User: A leucine one place from the end of the chain marks this site on a PIN domain-containing protein from Gemmatimonadota.

The target is: MKLLLDINVLLDVLLRREPWDESAAHLLTRIERGEASGFVAGHTLTTIHYIVSRARDRQSAAAAISDLLRFLDVVPVEKVDFSQALVLPIDDFEDAVQGAAALKIGADYVVTRDEAGFRALSIPSVNPGEILSLL

The starting minibinder is: MSFREEIKRLGREHGVPASRYQAIVAWDRAVDEGVADNPKAQRVIYRAAAYARRDIVAALEREDFTDEQRAFREFLLAELDEAIADLEELMQ

Computed backbone of the complex, before any changes:
């Protein structure tokens, strides 16, 4: 089962953003155990580094990226994927690129706590707590 | 091979996204493991089953399938309907 992880699911864990961090952390543990294939779009890694650097420090940001790379696959985002994102009916362009990445890999779910933001995709959205019941 | 493993295998073989059969797998596991009485899990599995059912019906209306591909999708609909019925009874 292939899961495209929304940046905010990852940030909830990395920044301990309550109440969302507990279920998100639980999901990442189960992905690390191999119970599903976790994917992150390549452009979101640079955004994660920026956000964690500002919230903590650059050493913490580098450690966060290193930790994610141990068990998540990275979706290469190419020119064609950005072009597809521009025509997706998703208002936020960063989310549209994540949507294009999900389509590229044939993701079974987009894991996000903003299901409405991805509603236009042919791929269903679930929040981290919900996907735990499906694993 | 277990029922859940067979469903996953056939899903991959017939090119069916996991979102169309995962509720069947999750419900069968919850029943087997004796945790089918969890109200949160019931709601999640029910929603996923309802989504999968609507998605398969739409695919059968829009796409051309071989007889074998159609038969498997109709089998999935029967399994989803059974899980939905069980869940609706429990969630009353």
């Amino acid at each position: 089962m292939k899961l495209l992880l929304d940046i905010n699911v990852l940030l909830d864990v990395l920044l301990r953003r309550e109440p969302w961090d507990e279920s998100a952390a639980h999901l990442l543990t189960r992905i690390e155990r191999g119970e599903a294939s976790g994917f992150v779009a390549g452009h979101t890694l640079t955004t994660i580094h920026y956000i964690v650097s500002r919230a903590r420090d650059r050493q913490s940001a580098a450690a966060a990226i290193s930790d994610l790379l141990r068990f998540l696959d990275v979706v290469p985002v190419e020119k064609v994927d950005f072009s597809q994102a521009l025509v997706l009916p998703i208002d936020d362009f960063e989310d549209a690129v994540q949507g294009a990445a999900a389509l590229k890999i044939g993701a079974d779910y987009v894991v996000t706590r903003d299901e409405a933001g991805f509603r236009a995709l042919s791929i269903p959205s679930v929040n981290p707590g919900e996907i735990l019941s499906l694993l | 091979m277990s029922f859940r493993e067979e469903i996953k295998r056939l899903g991959r073989e017939h090119g069916v996204p996991a979102s169309r059969y995962q509720a069947i797998v999750a419900w069968d596991r919850a029943v087997d493991e004796g945790v089918a009485d969890n109200p949160k899990a019931q709601r999640v599995i029910y929603r996923a089953a309802a989504y999968a059912r609507r998605d398969i019906v739409a695919a059968l209306e829009r796409e051309d399938f071989t007889d074998e591909q159609r038969a498997f999708r109709e089998f999935l609909l029967a399994e989803l309907d059974e899980a939905i019925a069980d869940l609706e009874e429990l969630m009353q």

How do they meet?

Reply: The structures and binding effects here all come from computation, not measurement. That leucine, target L134, sits between binder helix 2 (Q22, A26) and helix 3 (V44, A48). Target M1, D108, Y109 and P124 offer further contact, and E115 and E130 supply negative charge. Each round is compared with the parent, the best design so far.

User: Is binding better after A18K+A41L+A48M, or not?

Reply: It's predicted to be far worse. Binder A18 lies against target M1 and D108, A41 grazes S133, and A48 meets L134. With all three enlarged, no reliable complex emerges. Crowding is plausible, but no single substitution can be blamed.

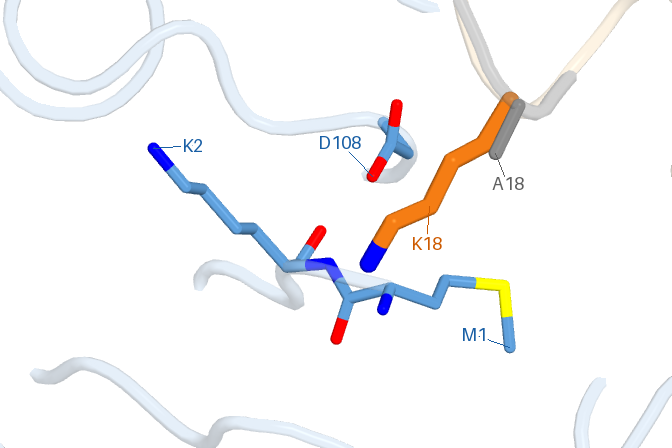
A18K laid onto the parent's pose near target M1, K2 and D108, with the old side chain gray, the new one orange and target residues blue. Each close-up shows one of several predicted models, with close polar atoms joined by dashes; the text follows the consensus of the predictions, so the two can differ.

User: If we introduce A18P, should we expect improvement?

Reply: No, expect a steep decline, with no dependable binding geometry. A18, on helix 2, makes a backbone hydrogen bond to target D108. Proline lacks an amide hydrogen and constrains the backbone, so it may disrupt that bond.

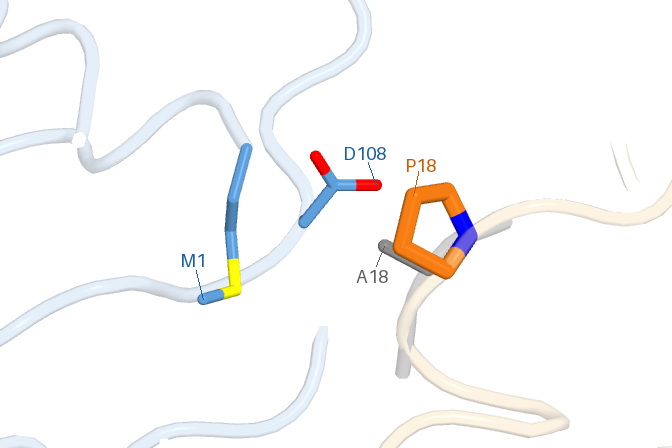
A18P beside target M1 and D108.

User: Does R29Q+A48R improve or worsen binding?

Reply: It greatly worsens predicted binding, leaving the placement uncertain. Binder R29 hydrogen-bonds to the backbone of target L135, which the shorter glutamine may not reach. Arginine at 48 also brings charge toward nonpolar L134. Either could be costly.

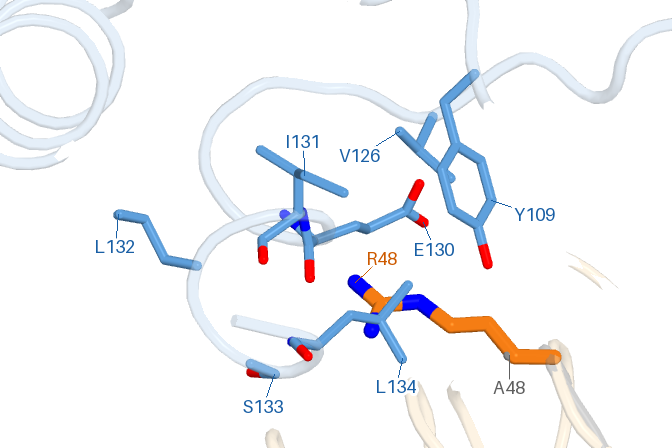
A48R laid onto the parent's pose near target Y109, V126, E130 and L134.

User: Is binding better after Q22F+Y51F?

Reply: Far worse in the prediction, with no convincing complex. Binder Q22 touches target M1 and L134 and hydrogen-bonds to the L134 backbone, which a phenylalanine side chain cannot do. Y51, against target P124, loses only its hydroxyl. That makes Q22F the likelier cause, though it isn't isolated.

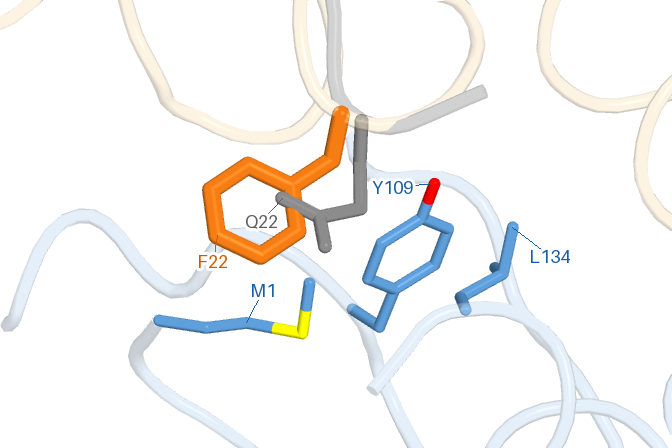
Q22F beside target M1, Y109 and L134.

User: Should we expect A18L to help?

Reply: No, expect a large decline and an unresolved interface. Leucine can keep an ordinary backbone hydrogen bond, so this suggests that the space beside target M1 and D108 is too tight for much more than a methyl group.

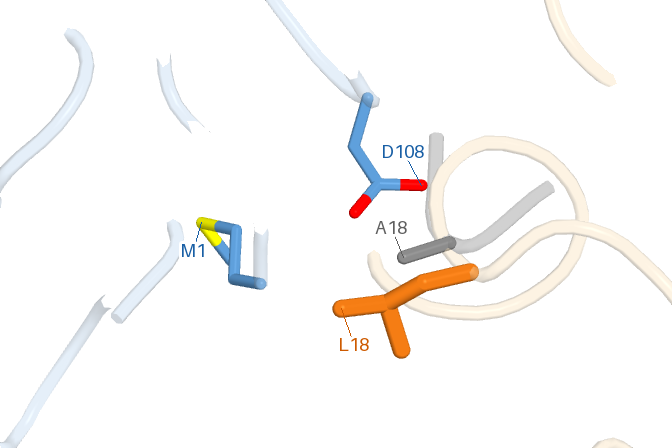
A18L beside target M1 and D108.

User: Can you tell me whether A26S+V44R improves or worsens binding?

Reply: It worsens it sharply in the model, and no clear arrangement remains. Binder A26 and V44 both contact target L134, with V44 also touching E130 and S133. Both substitutions put polar groups into what is probably a useful hydrophobic cover for the leucine.

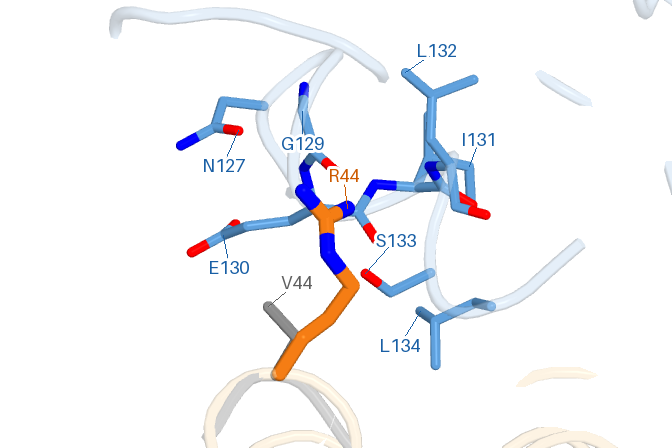
V44R laid onto the parent's pose near target G129, E130, S133 and L134.

User: Is binding better with A18N+V44R, or not?

Reply: It's predicted to be much worse, again without a trustworthy complex. Asparagine adds bulk beside target D108. Arginine could in principle pair with target E130, but may fit poorly in valine's compact space. Their effects can't be separated.

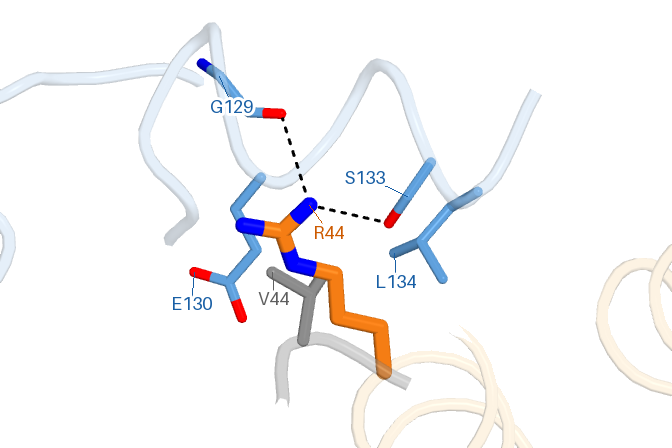
V44R beside target G129, E130, S133 and L134.

User: If we introduce A18V+Q22F+A26Y, should the binder improve?

Reply: No, expect a severe decline and no settled placement. All three enlarge helix 2 where it faces target M1, D108 and L134, and Q22's hydrogen-bonding group goes too. Extra hydrophobic surface probably helps only where there is room.

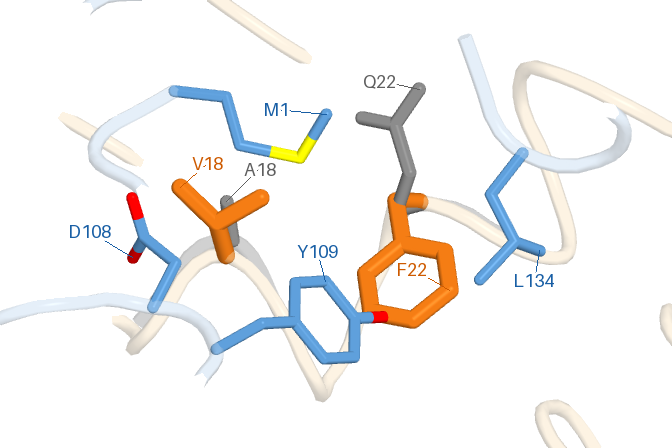
Q22F and A18V laid onto the parent's pose near target M1, D108, Y109 and L134.

User: Does R29M+V44N+R47K improve or worsen binding?

Reply: It's computed to worsen it greatly, with the docking uncertain. Methionine cannot replace R29's hydrogen bond to target L135, and asparagine is polar beside L134. Lysine keeps the charge R47 uses for salt bridges to target E115 and E130, so it looks the mildest change.

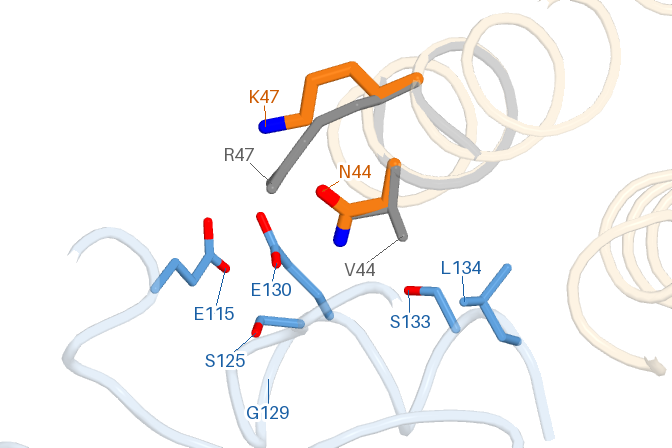
V44N and R47K laid onto the parent's pose near target E115, E130, S133 and L134.

User: Is binding better after K40R+R47K?

Reply: Better, yes, as predicted, and this becomes the parent. On helix 3, K47 keeps both salt bridges to target E115 and E130, while position 40 has no lasting target contact before or after. These contacts don't explain the gain.

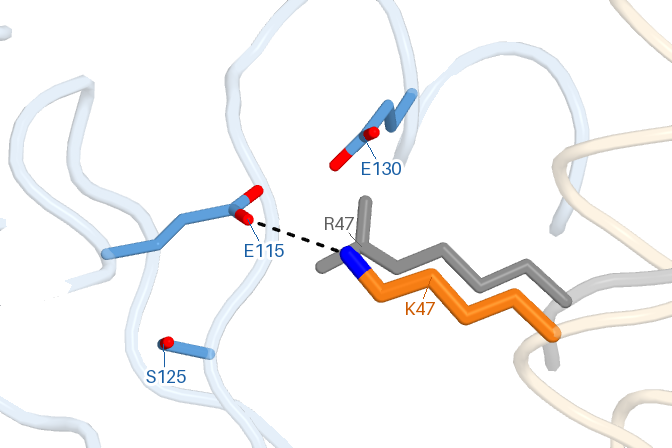
R47K beside target E115, S125 and E130.

User: Should we expect improvement from Q22A+K47P?

Reply: No, expect a decline. Alanine only brushes target M1, Y109 and L134, giving up Q22's hydrogen bond. Proline loses both salt bridges and may distort helix 3. Binder R29 also loses a hydrogen bond that the parent makes to the L134 backbone.

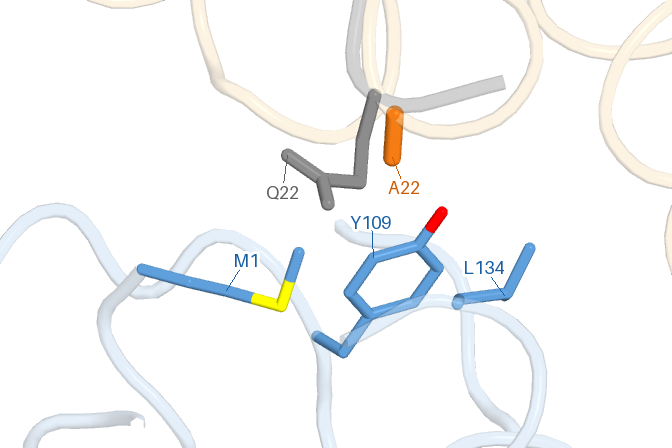
Q22A beside target M1, Y109 and L134.

User: Does P17I+A41K+K47M improve or worsen binding?

Reply: Predicted binding worsens greatly, and no credible complex forms. Binder P17, in a loop, only skims target D108, as A41 does S133. Methionine resembles lysine in shape but cannot form salt bridges with E115 and E130, which is one possible cause among three.

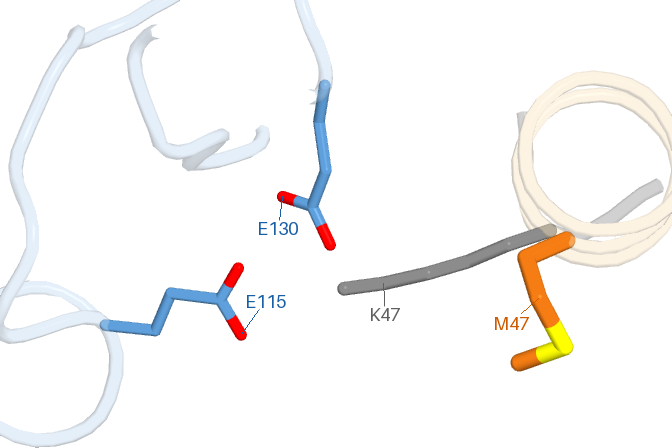
K47M beside target E115 and E130.

User: Is binding better after A48F, or not?

Reply: Far better, the prediction says, giving a new parent. Alanine reaches only target L134, whereas phenylalanine contacts Y109, V126, E130 and L134. The ring appears to fill a mostly hydrophobic hollow. This substitution stands alone, so it earns the credit, and the earlier declines involving A48M and A48R don't mean that 48 must stay small.

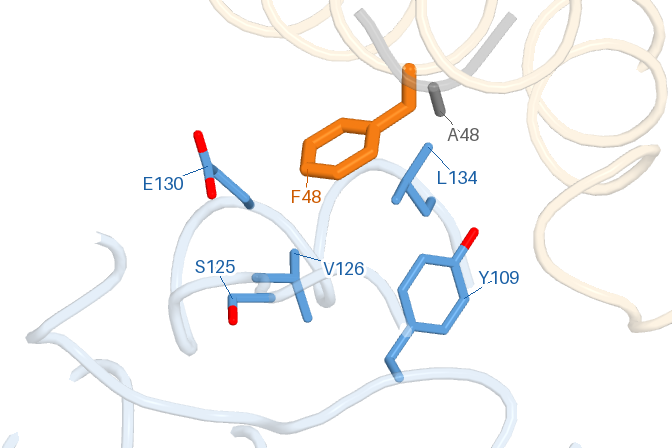
A48F beside target Y109, S125, V126, E130 and L134.

User: If we introduce S19Y+K47G, should we expect improvement?

Reply: No, expect a large decline, with no well-defined interface. Binder S19 nestles against target Y109 and P124, where tyrosine may not fit. Glycine removes K47's salt bridges and tends to loosen helices.

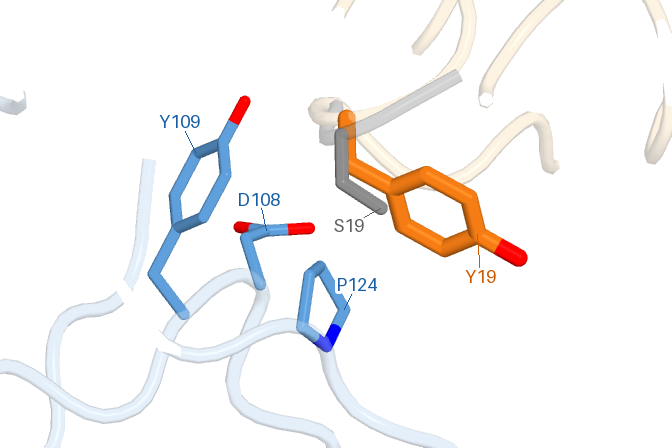
S19Y beside target D108, Y109 and P124.

User: Does A18W+A26R+F48Y improve or worsen binding?

Reply: It worsens it heavily in the model, leaving no reliable placement. Large residues replace the binder's alanines against target D108 and L134, and the ring at 48 gains a hydroxyl near Y109 and V126. Since A18L alone is so costly, tryptophan could account for this, leaving tyrosine's effect unknown.

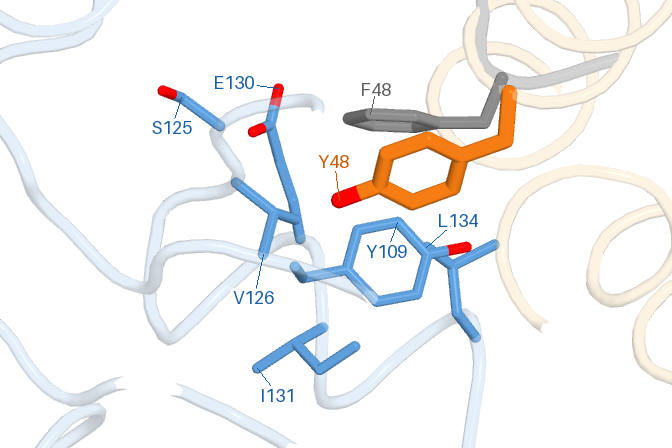
F48Y laid onto the parent's pose near target Y109, V126, E130 and L134.

User: Is binding better after R29S+V44A?

Reply: It's predicted to be far worse. Serine loses R29's hydrogen bond to target L135 and makes no persistent contact. Alanine at 44 keeps E130 but no longer reaches S133 or L134. Both substitutions loosen the modelled hold on the target's tail.

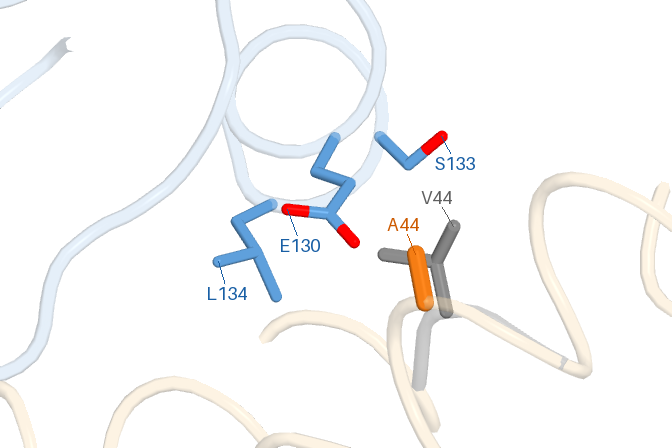
V44A beside target E130, S133 and L134.

User: Should we expect A41D+A50V+Y51V to improve the binder?

Reply: Yes, improvement is expected, and this becomes the parent. Where A41 merely grazes target S133, D41 sits against it and forms a hydrogen bond. Binder R40 also gains contact with target G129. Position 50 stays off the interface, and V51 keeps only a trace of tyrosine's contact with P124. The new hydrogen bond is a plausible reason, but isn't tested alone.

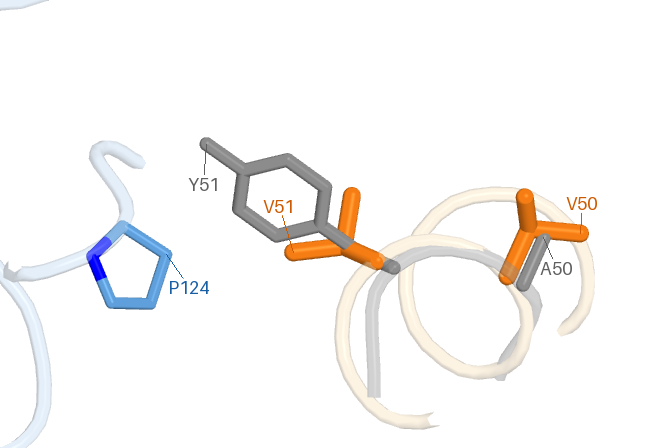
Y51V and A50V shown with target P124.

User: Does Q22R improve or worsen binding?

Reply: It worsens predicted binding. Arginine keeps glutamine's contacts with target M1 and L134, including the hydrogen bond, and adds L135. However, binder R29 loses its own bond to the L134 backbone. The two arginines may compete for space or repel each other, so an added contact need not be a gain.

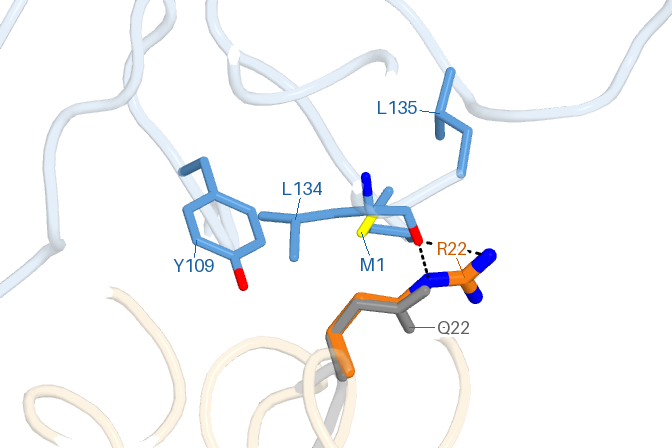
Q22R beside target M1, Y109, L134 and L135.

User: Which design comes out best?

Reply: The one carrying K40R+A41D+R47K+A48F+A50V+Y51V. It is predicted to bind far better than the start, with a confidently modelled interface.

Its sequence is: MSFREEIKRLGREHGVPASRYQAIVAWDRAVDEGVADNPRDQRVIYKFAVVARRDIVAALEREDFTDEQRAFREFLLAELDEAIADLEELMQ

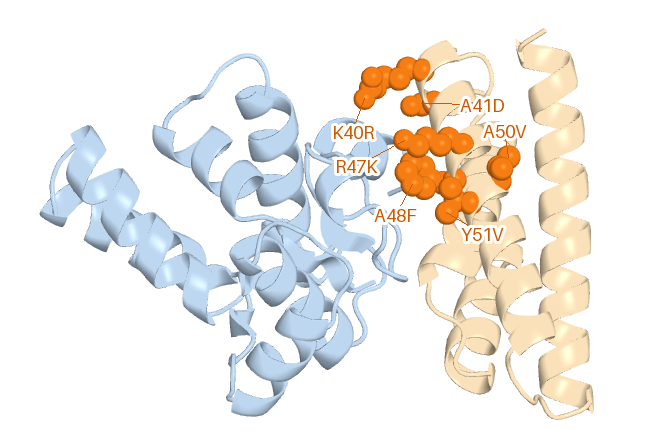
The whole final complex, with the target pale blue, the binder pale orange and side chains that differ from the start as orange spheres.

User: What does this target want from a binder?

Reply: The predictions favor enclosing target L134 with binder A26, V44 and F48. The clearest gain comes from phenylalanine at 48, which also reaches target Y109 and V126.

Around that core, they favor glutamine at binder 22 and arginine at 29 for hydrogen bonds to the backbone of the target's tail, and a positive charge at 47 for target E115 and E130. Aspartate at 41 appears to suit target S133, while a large ring at 51 seems dispensable. Binder 18 is best left as alanine against target D108, and 19 probably kept small.

They disfavor proline or bulk at 18 and arginine at 22. On the weaker evidence of combined substitutions, they also argue against enlarging 26, shrinking 44 or making it polar, and removing the positive side chains at 29 and 47.